Mutational analysis of an antibody Fv designed against a PqqD family protein

The target is a PqqD family protein from Thermomonas sp., possibly a single domain of it. The site combines a largely helical surface with an adjoining set of strands. All structures and binding outcomes described here are computed predictions, not measurements.

Target sequence: MEHRRLRRSPDALATQVDGDIMMLVLSTGMYHSLSGVAARIWEVLETPSTLDEISARIAEEYGVSLEQCRMDTQAFLADLSRAGLVDDFA

Starting Fv: VH: QVQLVQSGAEVKKPGASVKVSCKASGYFFLMYDSHWVRQAPGQGLEWMGRIRTDSGNTKYAPRLQDRVTMTRDTSTSTVYMELSSLRSEDTAVYYCASLLLLSLYWGQGTTVTVSS VL: DVVMTQSPLSLPVTLGQPASISCKSSQSLLDSGGANLLNWFQQRPGQSPRRLIYQISKRDPGVPDRFSGSGSGTDFTLKISRVEAEDVGVYYCLQLTRSSFLFGQGTRLEIK

Structure prediction before any mutation:
Amino acid sequence: MEHRRLRRSPDALATQVDGDIMMLVLSTGMYHSLSGVAARIWEVLETPSTLDEISARIAEEYGVSLEQCRMDTQAFLADLSRAGLVDDFA
Amino acid sequence: QVQLVQSGAEVKKPGASVKVSCKASGYFFLMYDSHWVRQAPGQGLEWMGRIRTDSGNTKYAPRLQDRVTMTRDTSTSTVYMELSSLRSEDTAVYYCASLLLLSLYWGQGTTVTVSS
Amino acid sequence: DVVMTQSPLSLPVTLGQPASISCKSSQSLLDSGGANLLNWFQQRPGQSPRRLIYQISKRDPGVPDRFSGSGSGTDFTLKISRVEAEDVGVYYCLQLTRSSFLFGQGTRLEIK
Repeated sequence: MEHRRLRRSPDALATQVDGDIMMLVLSTGMYHSLSGVAARIWEVLETPSTLDEISARIAEEYGVSLEQCRMDTQAFLADLSRAGLVDDFA
Repeated sequence: QVQLVQSGAEVKKPGASVKVSCKASGYFFLMYDSHWVRQAPGQGLEWMGRIRTDSGNTKYAPRLQDRVTMTRDTSTSTVYMELSSLRSEDTAVYYCASLLLLSLYWGQGTTVTVSS
Repeated sequence: DVVMTQSPLSLPVTLGQPASISCKSSQSLLDSGGANLLNWFQQRPGQSPRRLIYQISKRDPGVPDRFSGSGSGTDFTLKISRVEAEDVGVYYCLQLTRSSFLFGQGTRLEIK
């Protein structure tokens, strides 16, 4: 996980609406919505990124413990993967 | 060790208000939306509303919109639900829940009893 | 708003036998624009609700494989292949639409 570089899935369409991100997974027809810090993580993923890169950036931007942020970011990235929103960048 | 710890049981008279707290720990508070759900004795679950913890933006169930207020304190990682003009039918267990995408956590519940 | 209707509301089952719970939505979940489709929750006596199934058919971590979900459009089903004593409780279908929880009425499962 920590060395893997993740990217937004090409199967996911996303658009910003007033600070929220609305997403559609094309192959399943499932909708998802992100706001707040979760939406910010999705913005960082515009560039394929590792868990450590994302966690460091978010921890700095929000003034939170890197250790806690890494744990929560990892859980969130796992959820994004299970939802088909991110996959590995080769 | 994600925890949502709610404030203790309350007994209120009709016409009063109640404010229930839900303190989050073990996760990044601002990443999750907070929801409130209640359950009257012998009844099903009823969604009351949600608050976005980062902005404080709220959405309430139409049935309760005139009586419910949700707030949060980001410095203590705590959300609050206040229900005013209490009636006997507001007697219920009140749950907070935190949701982010596929991750969902529940508080232990807070019993609110409204009796004359 | 979308209305979720469960049947049956009371479900007595013999231990080891299968159980099936139906949930119908008043509108297609795809048409409601929700972030998630149908979920199934379990509430054991005296406990907080627990999610069993998300996105119609996916089991939450730690949920036994005897639980399965299926359906599409407006019609959804939760099945338990072999009911065990620990399965006693109330089962709810749930839809997330625009950051809200819309519950069915609940189905009380009991061992007869």

Heavy- and light-chain residues carry the prefixes H: and L: and are numbered sequentially along each chain; target residues have no prefix. Initially, CDR-H1 and CDR-H3 lie against the helices, while CDR-H2 reaches D20, S35 and G36. Each variant is compared with the parent sequence, the best design up to that point.

(1) H:Y27V replaces a CDR-H1 tyrosine that grazes Q68 and D72. The mutation appears to impair predicted binding. Valine makes no stable contact, the neighboring H:F28 loses its backbone hydrogen bond to D72, and CDR-H3 loses some packing. The tyrosine may help position its loop.

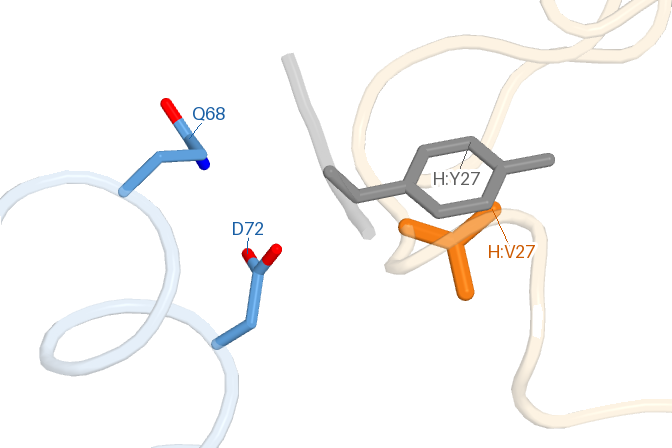
H:Y27V near Q68 and D72, with the old side chain gray, the new one orange and target residues blue. These views use one predicted model apiece and draw its polar contacts as dashes; the text counts only contacts that most of the models share.

(2) H:M31T alters a CDR-H1 methionine resting against V37 and F76. In the model, this seems to hurt binding. Threonine keeps both contacts and adds A38, but H:F28 moves from Y62 and V64 toward I41, T73 and F76, losing its bond to D72. The shorter side chain probably lets its aromatic neighbor slip.

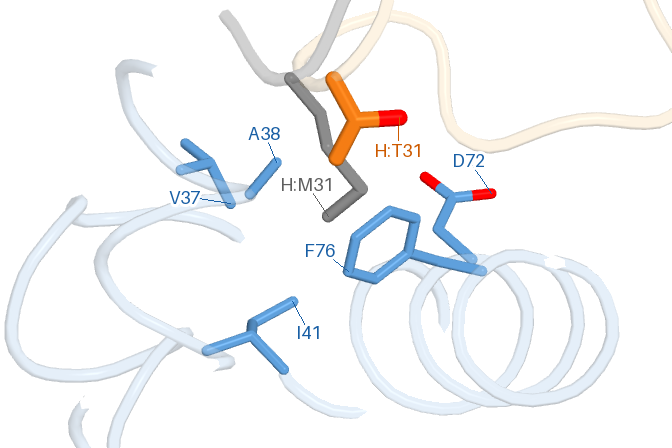
H:M31T with V37, A38, I41, D72 and F76.

(3) H:L100W enlarges a CDR-H3 residue in contact with F76. The variant is predicted to be affinity-lowering. Tryptophan retains F76 and hydrogen-bonds to D79, but the Fv shifts, breaking the bonds from H:F28 to D72 and H:D54 to G36. The indole may be too bulky for the original fit.

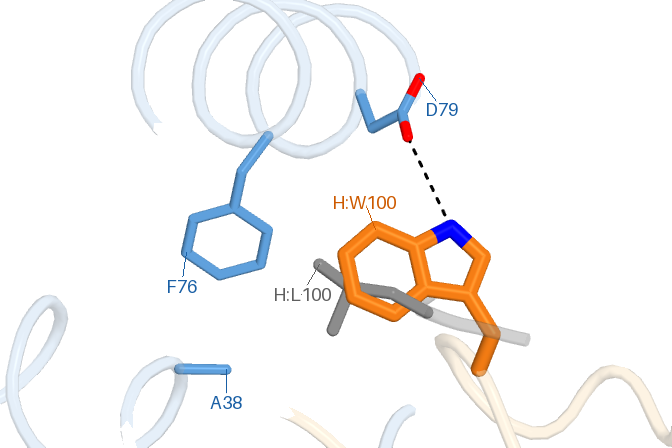
H:L100W with A38, F76 and D79.

(4) H:F28L changes the CDR-H1 phenylalanine that contacts V37, Y62, V64 and D72. It appears to have little effect on computed binding, and the parent stays. Leucine lies against V64, Q68, C69 and D72 and preserves the backbone bond to D72, suggesting that a hydrophobic side chain need not be aromatic here.

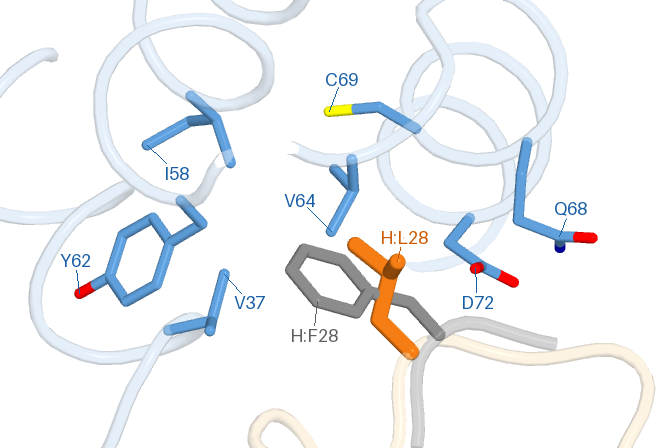
H:F28L with V37, I58, Y62, V64, Q68, C69 and D72.

(5) L:S32R replaces a CDR-L1 serine with no consistent target contact. The prediction indicates that it helps binding, and the variant becomes the parent sequence. The arginine also lacks a stable contact, but hydrogen bonds form from H:D54 to S35 and from L:R98 to S33, while H:L101 leaves F76. The benefit may be indirect, through better pairing with the strand serines.

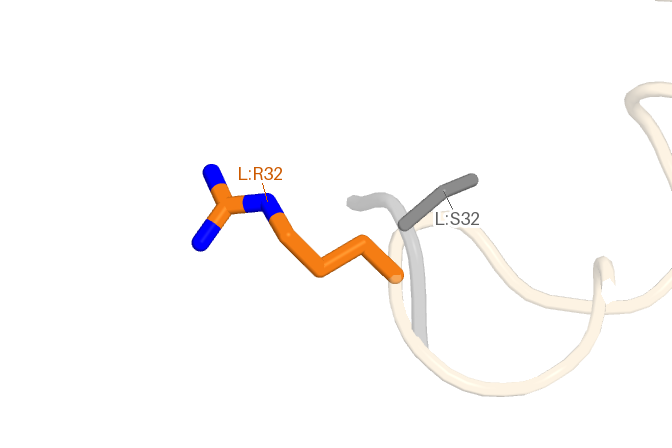
L:S32R, with no target residue close enough to draw.

(6) L:G33F adds a ring to a CDR-L1 glycine that only brushes Y31. The variant is predicted to be strongly affinity-lowering. Phenylalanine contacts L24 and Y31, and L:A35 takes the place of L:N36 against M30. The loop may need glycine's small size or backbone freedom.

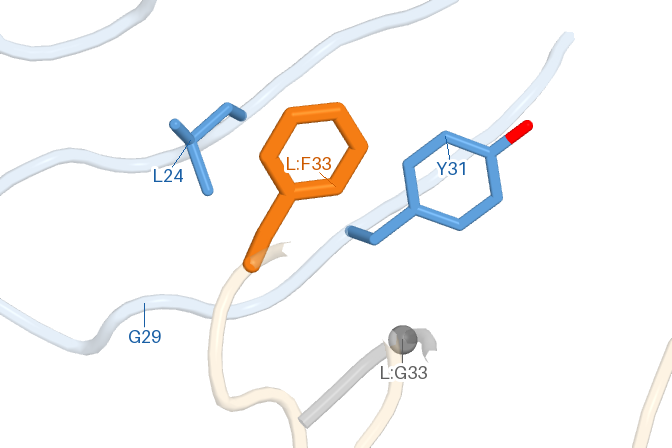
L:G33F with L24, G29 and Y31, the old binder laid onto the new pose.

(7) H:L100S puts a small polar residue in place of the leucine against F76. It appears to impair modelled binding severely. Serine scarcely reaches F76; H:L101 regains that contact, but H:F28 loses Y62 and L:R98 loses a hydrogen bond to S35. Together with variant 3, this suggests that F76 is best covered by a medium-sized hydrophobic residue.

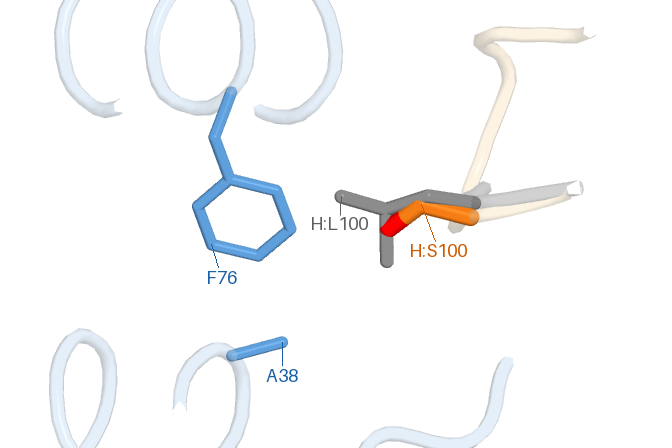
H:L100S with A38 and F76.

(8) L:L37R changes a CDR-L1 leucine that has no persistent contact with the target. This seems to help binding in the model, and the mutation joins L:S32R in the parent sequence. Arginine touches M30 and Y31 only lightly, and H:D54 loses its packing against G36, so the contacts do not explain the gain. Added positive charge may suit this acidic target.

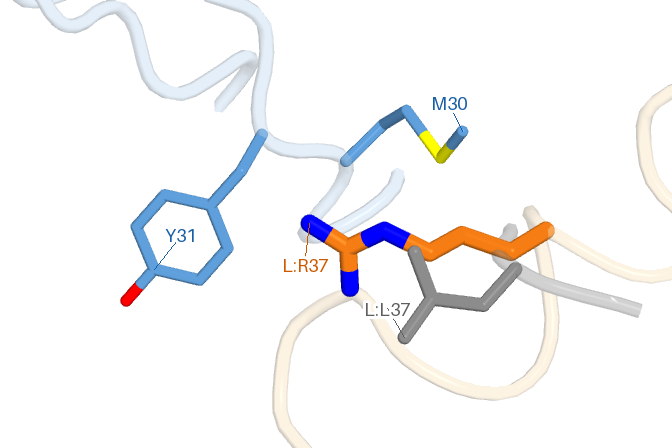
L:L37R with M30 and Y31.

(9) L:G33F is now made in the new parent, where the glycine skims G29, M30 and Y31. It is again predicted to be strongly affinity-lowering. Phenylalanine contacts M22 and Y31 and forms a backbone bond to Y31, but H:G26 loses its bond to Q68 and H:L102 disengages from D79. Bulk beside the strands seems to disturb distant contacts with the helices.

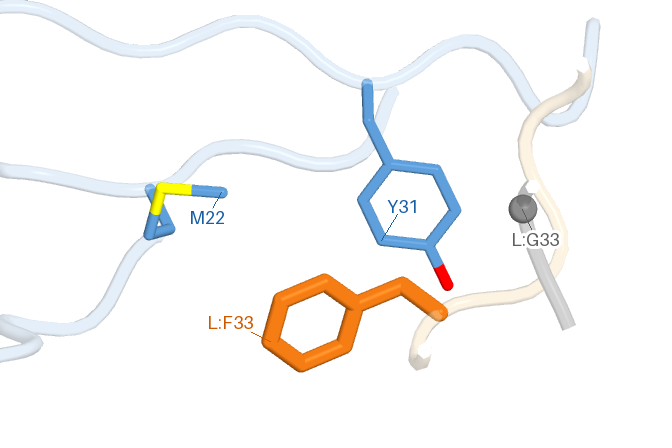
L:G33F with M22 and Y31, the old binder laid onto the new pose.

(10) L:Y54E replaces a framework tyrosine in marginal contact with R82. The mutation appears to impair predicted binding greatly. Glutamate forms a salt bridge with R82, yet H:G26 loses Q68 and H:F28 loses Y62 and V64. The ring may support the surrounding loops in a way that an exposed ion pair cannot replace.

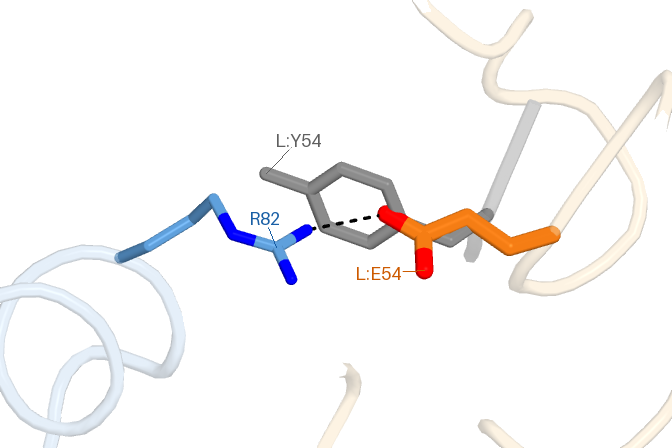
L:Y54E with R82.

(11) H:N57G removes a CDR-H2 side chain that does not stably touch the target. It seems not to matter for computed binding and is not retained. Glycine makes no stable contact either, and H:D54 regains its packing against G36. The position is probably peripheral.

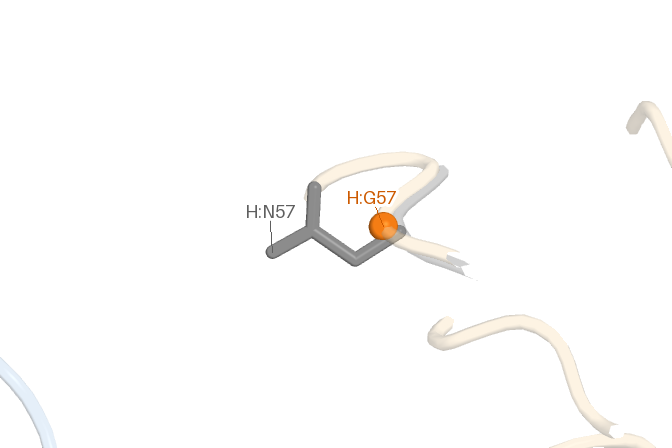
H:N57G, with no target residue close enough to draw.

(12) H:L101D introduces a charge at the CDR-H3 leucine seated among H32, D79, L80 and L85 of the target. The variant is predicted to be affinity-lowering. The Fv adopts a different pose in which aspartate has no stable contact. Burying a carboxylate among leucines and beside D79 is likely to be costly.

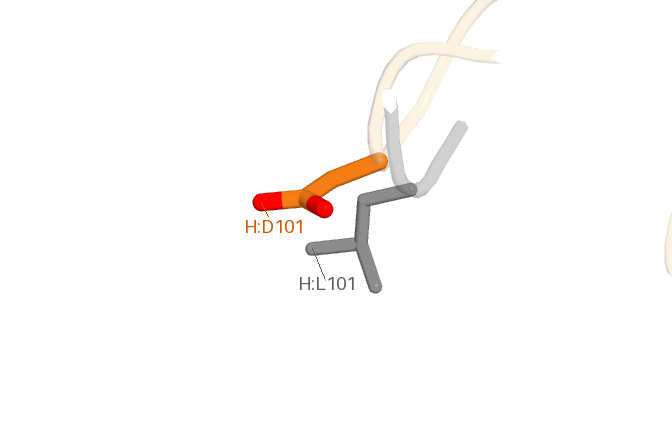
L101 of the heavy chain changed to aspartate (H:L101D), the old binder laid onto the new pose, with no target residue close enough to draw.

(13) H:S103T alters a CDR-H3 serine that hydrogen-bonds to D79 through both backbone and side chain. It appears to leave modelled binding essentially unchanged, and the parent is kept. Threonine preserves both bonds, so the shared hydroxyl is probably what counts.

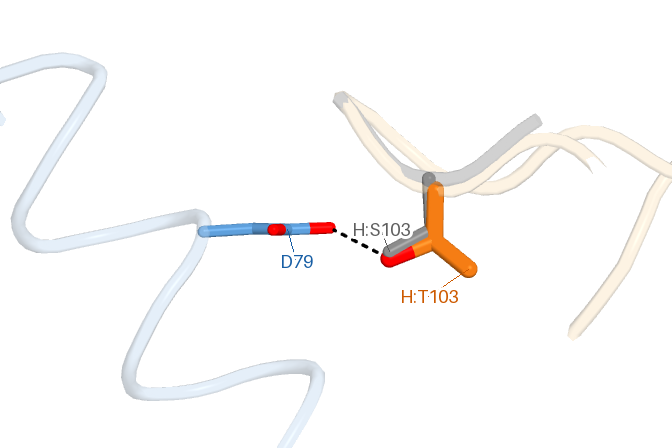
H:S103T with D79.

(14) L:D60R reverses the charge of a CDR-L2 aspartate that forms a salt bridge with R82. The prediction suggests that it hurts binding. Arginine pairs with D79 but lies close to R82, and L:N36 loses a hydrogen bond to the T28 backbone. Local repulsion and the lost bridge probably outweigh the new pair.

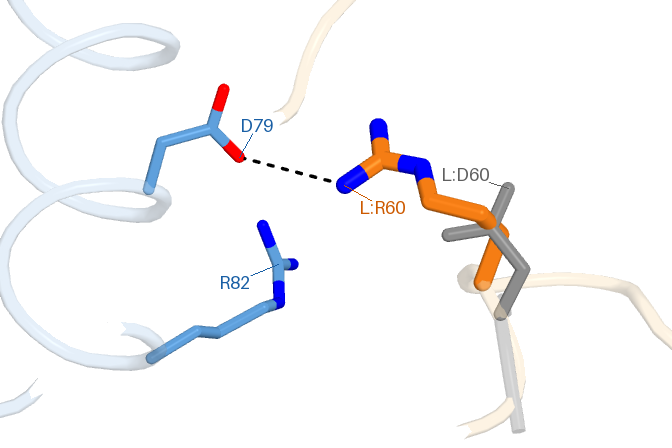
L:D60R with D79 and R82.

(15) H:L101M substitutes a flexible, unbranched side chain for the leucine contacting H32, D79, L80 and L85. The variant is predicted to be strongly affinity-lowering. Methionine keeps H32 and L80 but trades D79 and L85 for L34 and F76, and the bonds from H:L102 to D79 and H:G26 to Q68 disappear. With variant 12, this suggests that the pocket selects for leucine's shape as well as its hydrophobicity.

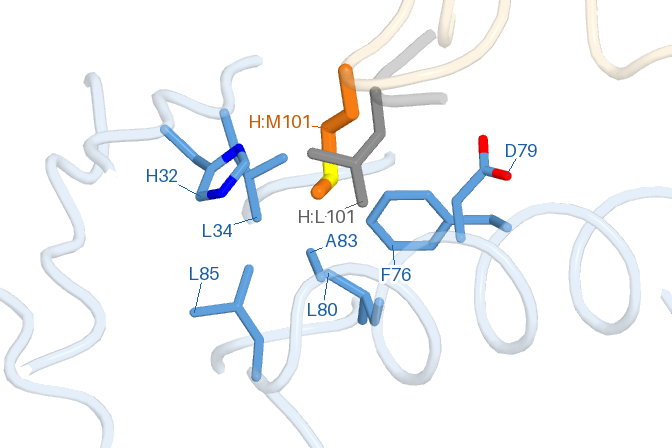
H:L101M with H32, L34, F76, D79, L80, A83 and L85.

The best design is variant 8, carrying L:S32R/L:L37R. It is predicted to bind far better than the starting Fv, with a confidently modelled interface in which L:R32 lies against Y31.

Final Fv: VH: QVQLVQSGAEVKKPGASVKVSCKASGYFFLMYDSHWVRQAPGQGLEWMGRIRTDSGNTKYAPRLQDRVTMTRDTSTSTVYMELSSLRSEDTAVYYCASLLLLSLYWGQGTTVTVSS VL: DVVMTQSPLSLPVTLGQPASISCKSSQSLLDRGGANRLNWFQQRPGQSPRRLIYQISKRDPGVPDRFSGSGSGTDFTLKISRVEAEDVGVYYCLQLTRSSFLFGQGTRLEIK

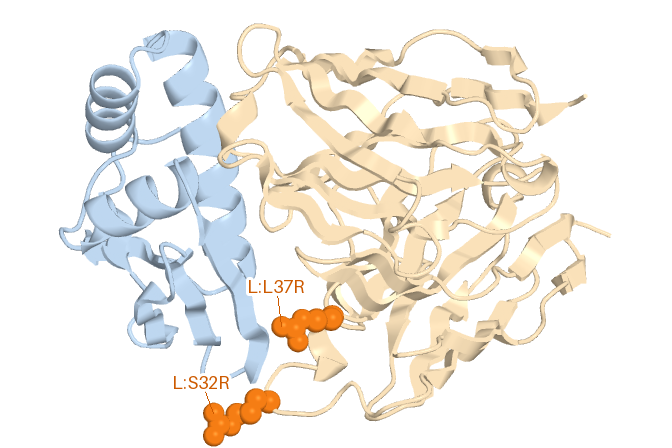
The final complex, with the target pale blue, the binder pale orange and side chains that differ from the start shown as orange spheres.

The predictions favor a hydrophobic heavy-chain surface against the helices: phenylalanine or leucine at H:28 near V64, methionine at H:31 over V37 and F76, leucine at H:100 against F76, and leucine at H:101 beside L80 and L85, with H:L102 against R82 and A83. Polar contacts frame this surface. Serine or threonine at H:103 bonds to D79, L:D60 pairs with R82, H:R52 pairs with D20, H:D54 and L:R98 engage the strand serines, and the CDR-H1 backbone bonds to Q68 and D72.

At the periphery, the predictions favor arginine at L:32 and L:37, glycine at L:33, and tyrosine at H:27 and L:54. They disfavor resizing the CDR-H3 leucines at H:100 and H:101, placing a charge in the L80 pocket, adding positive charge beside R82, and gaining a local contact at the expense of those along the helices.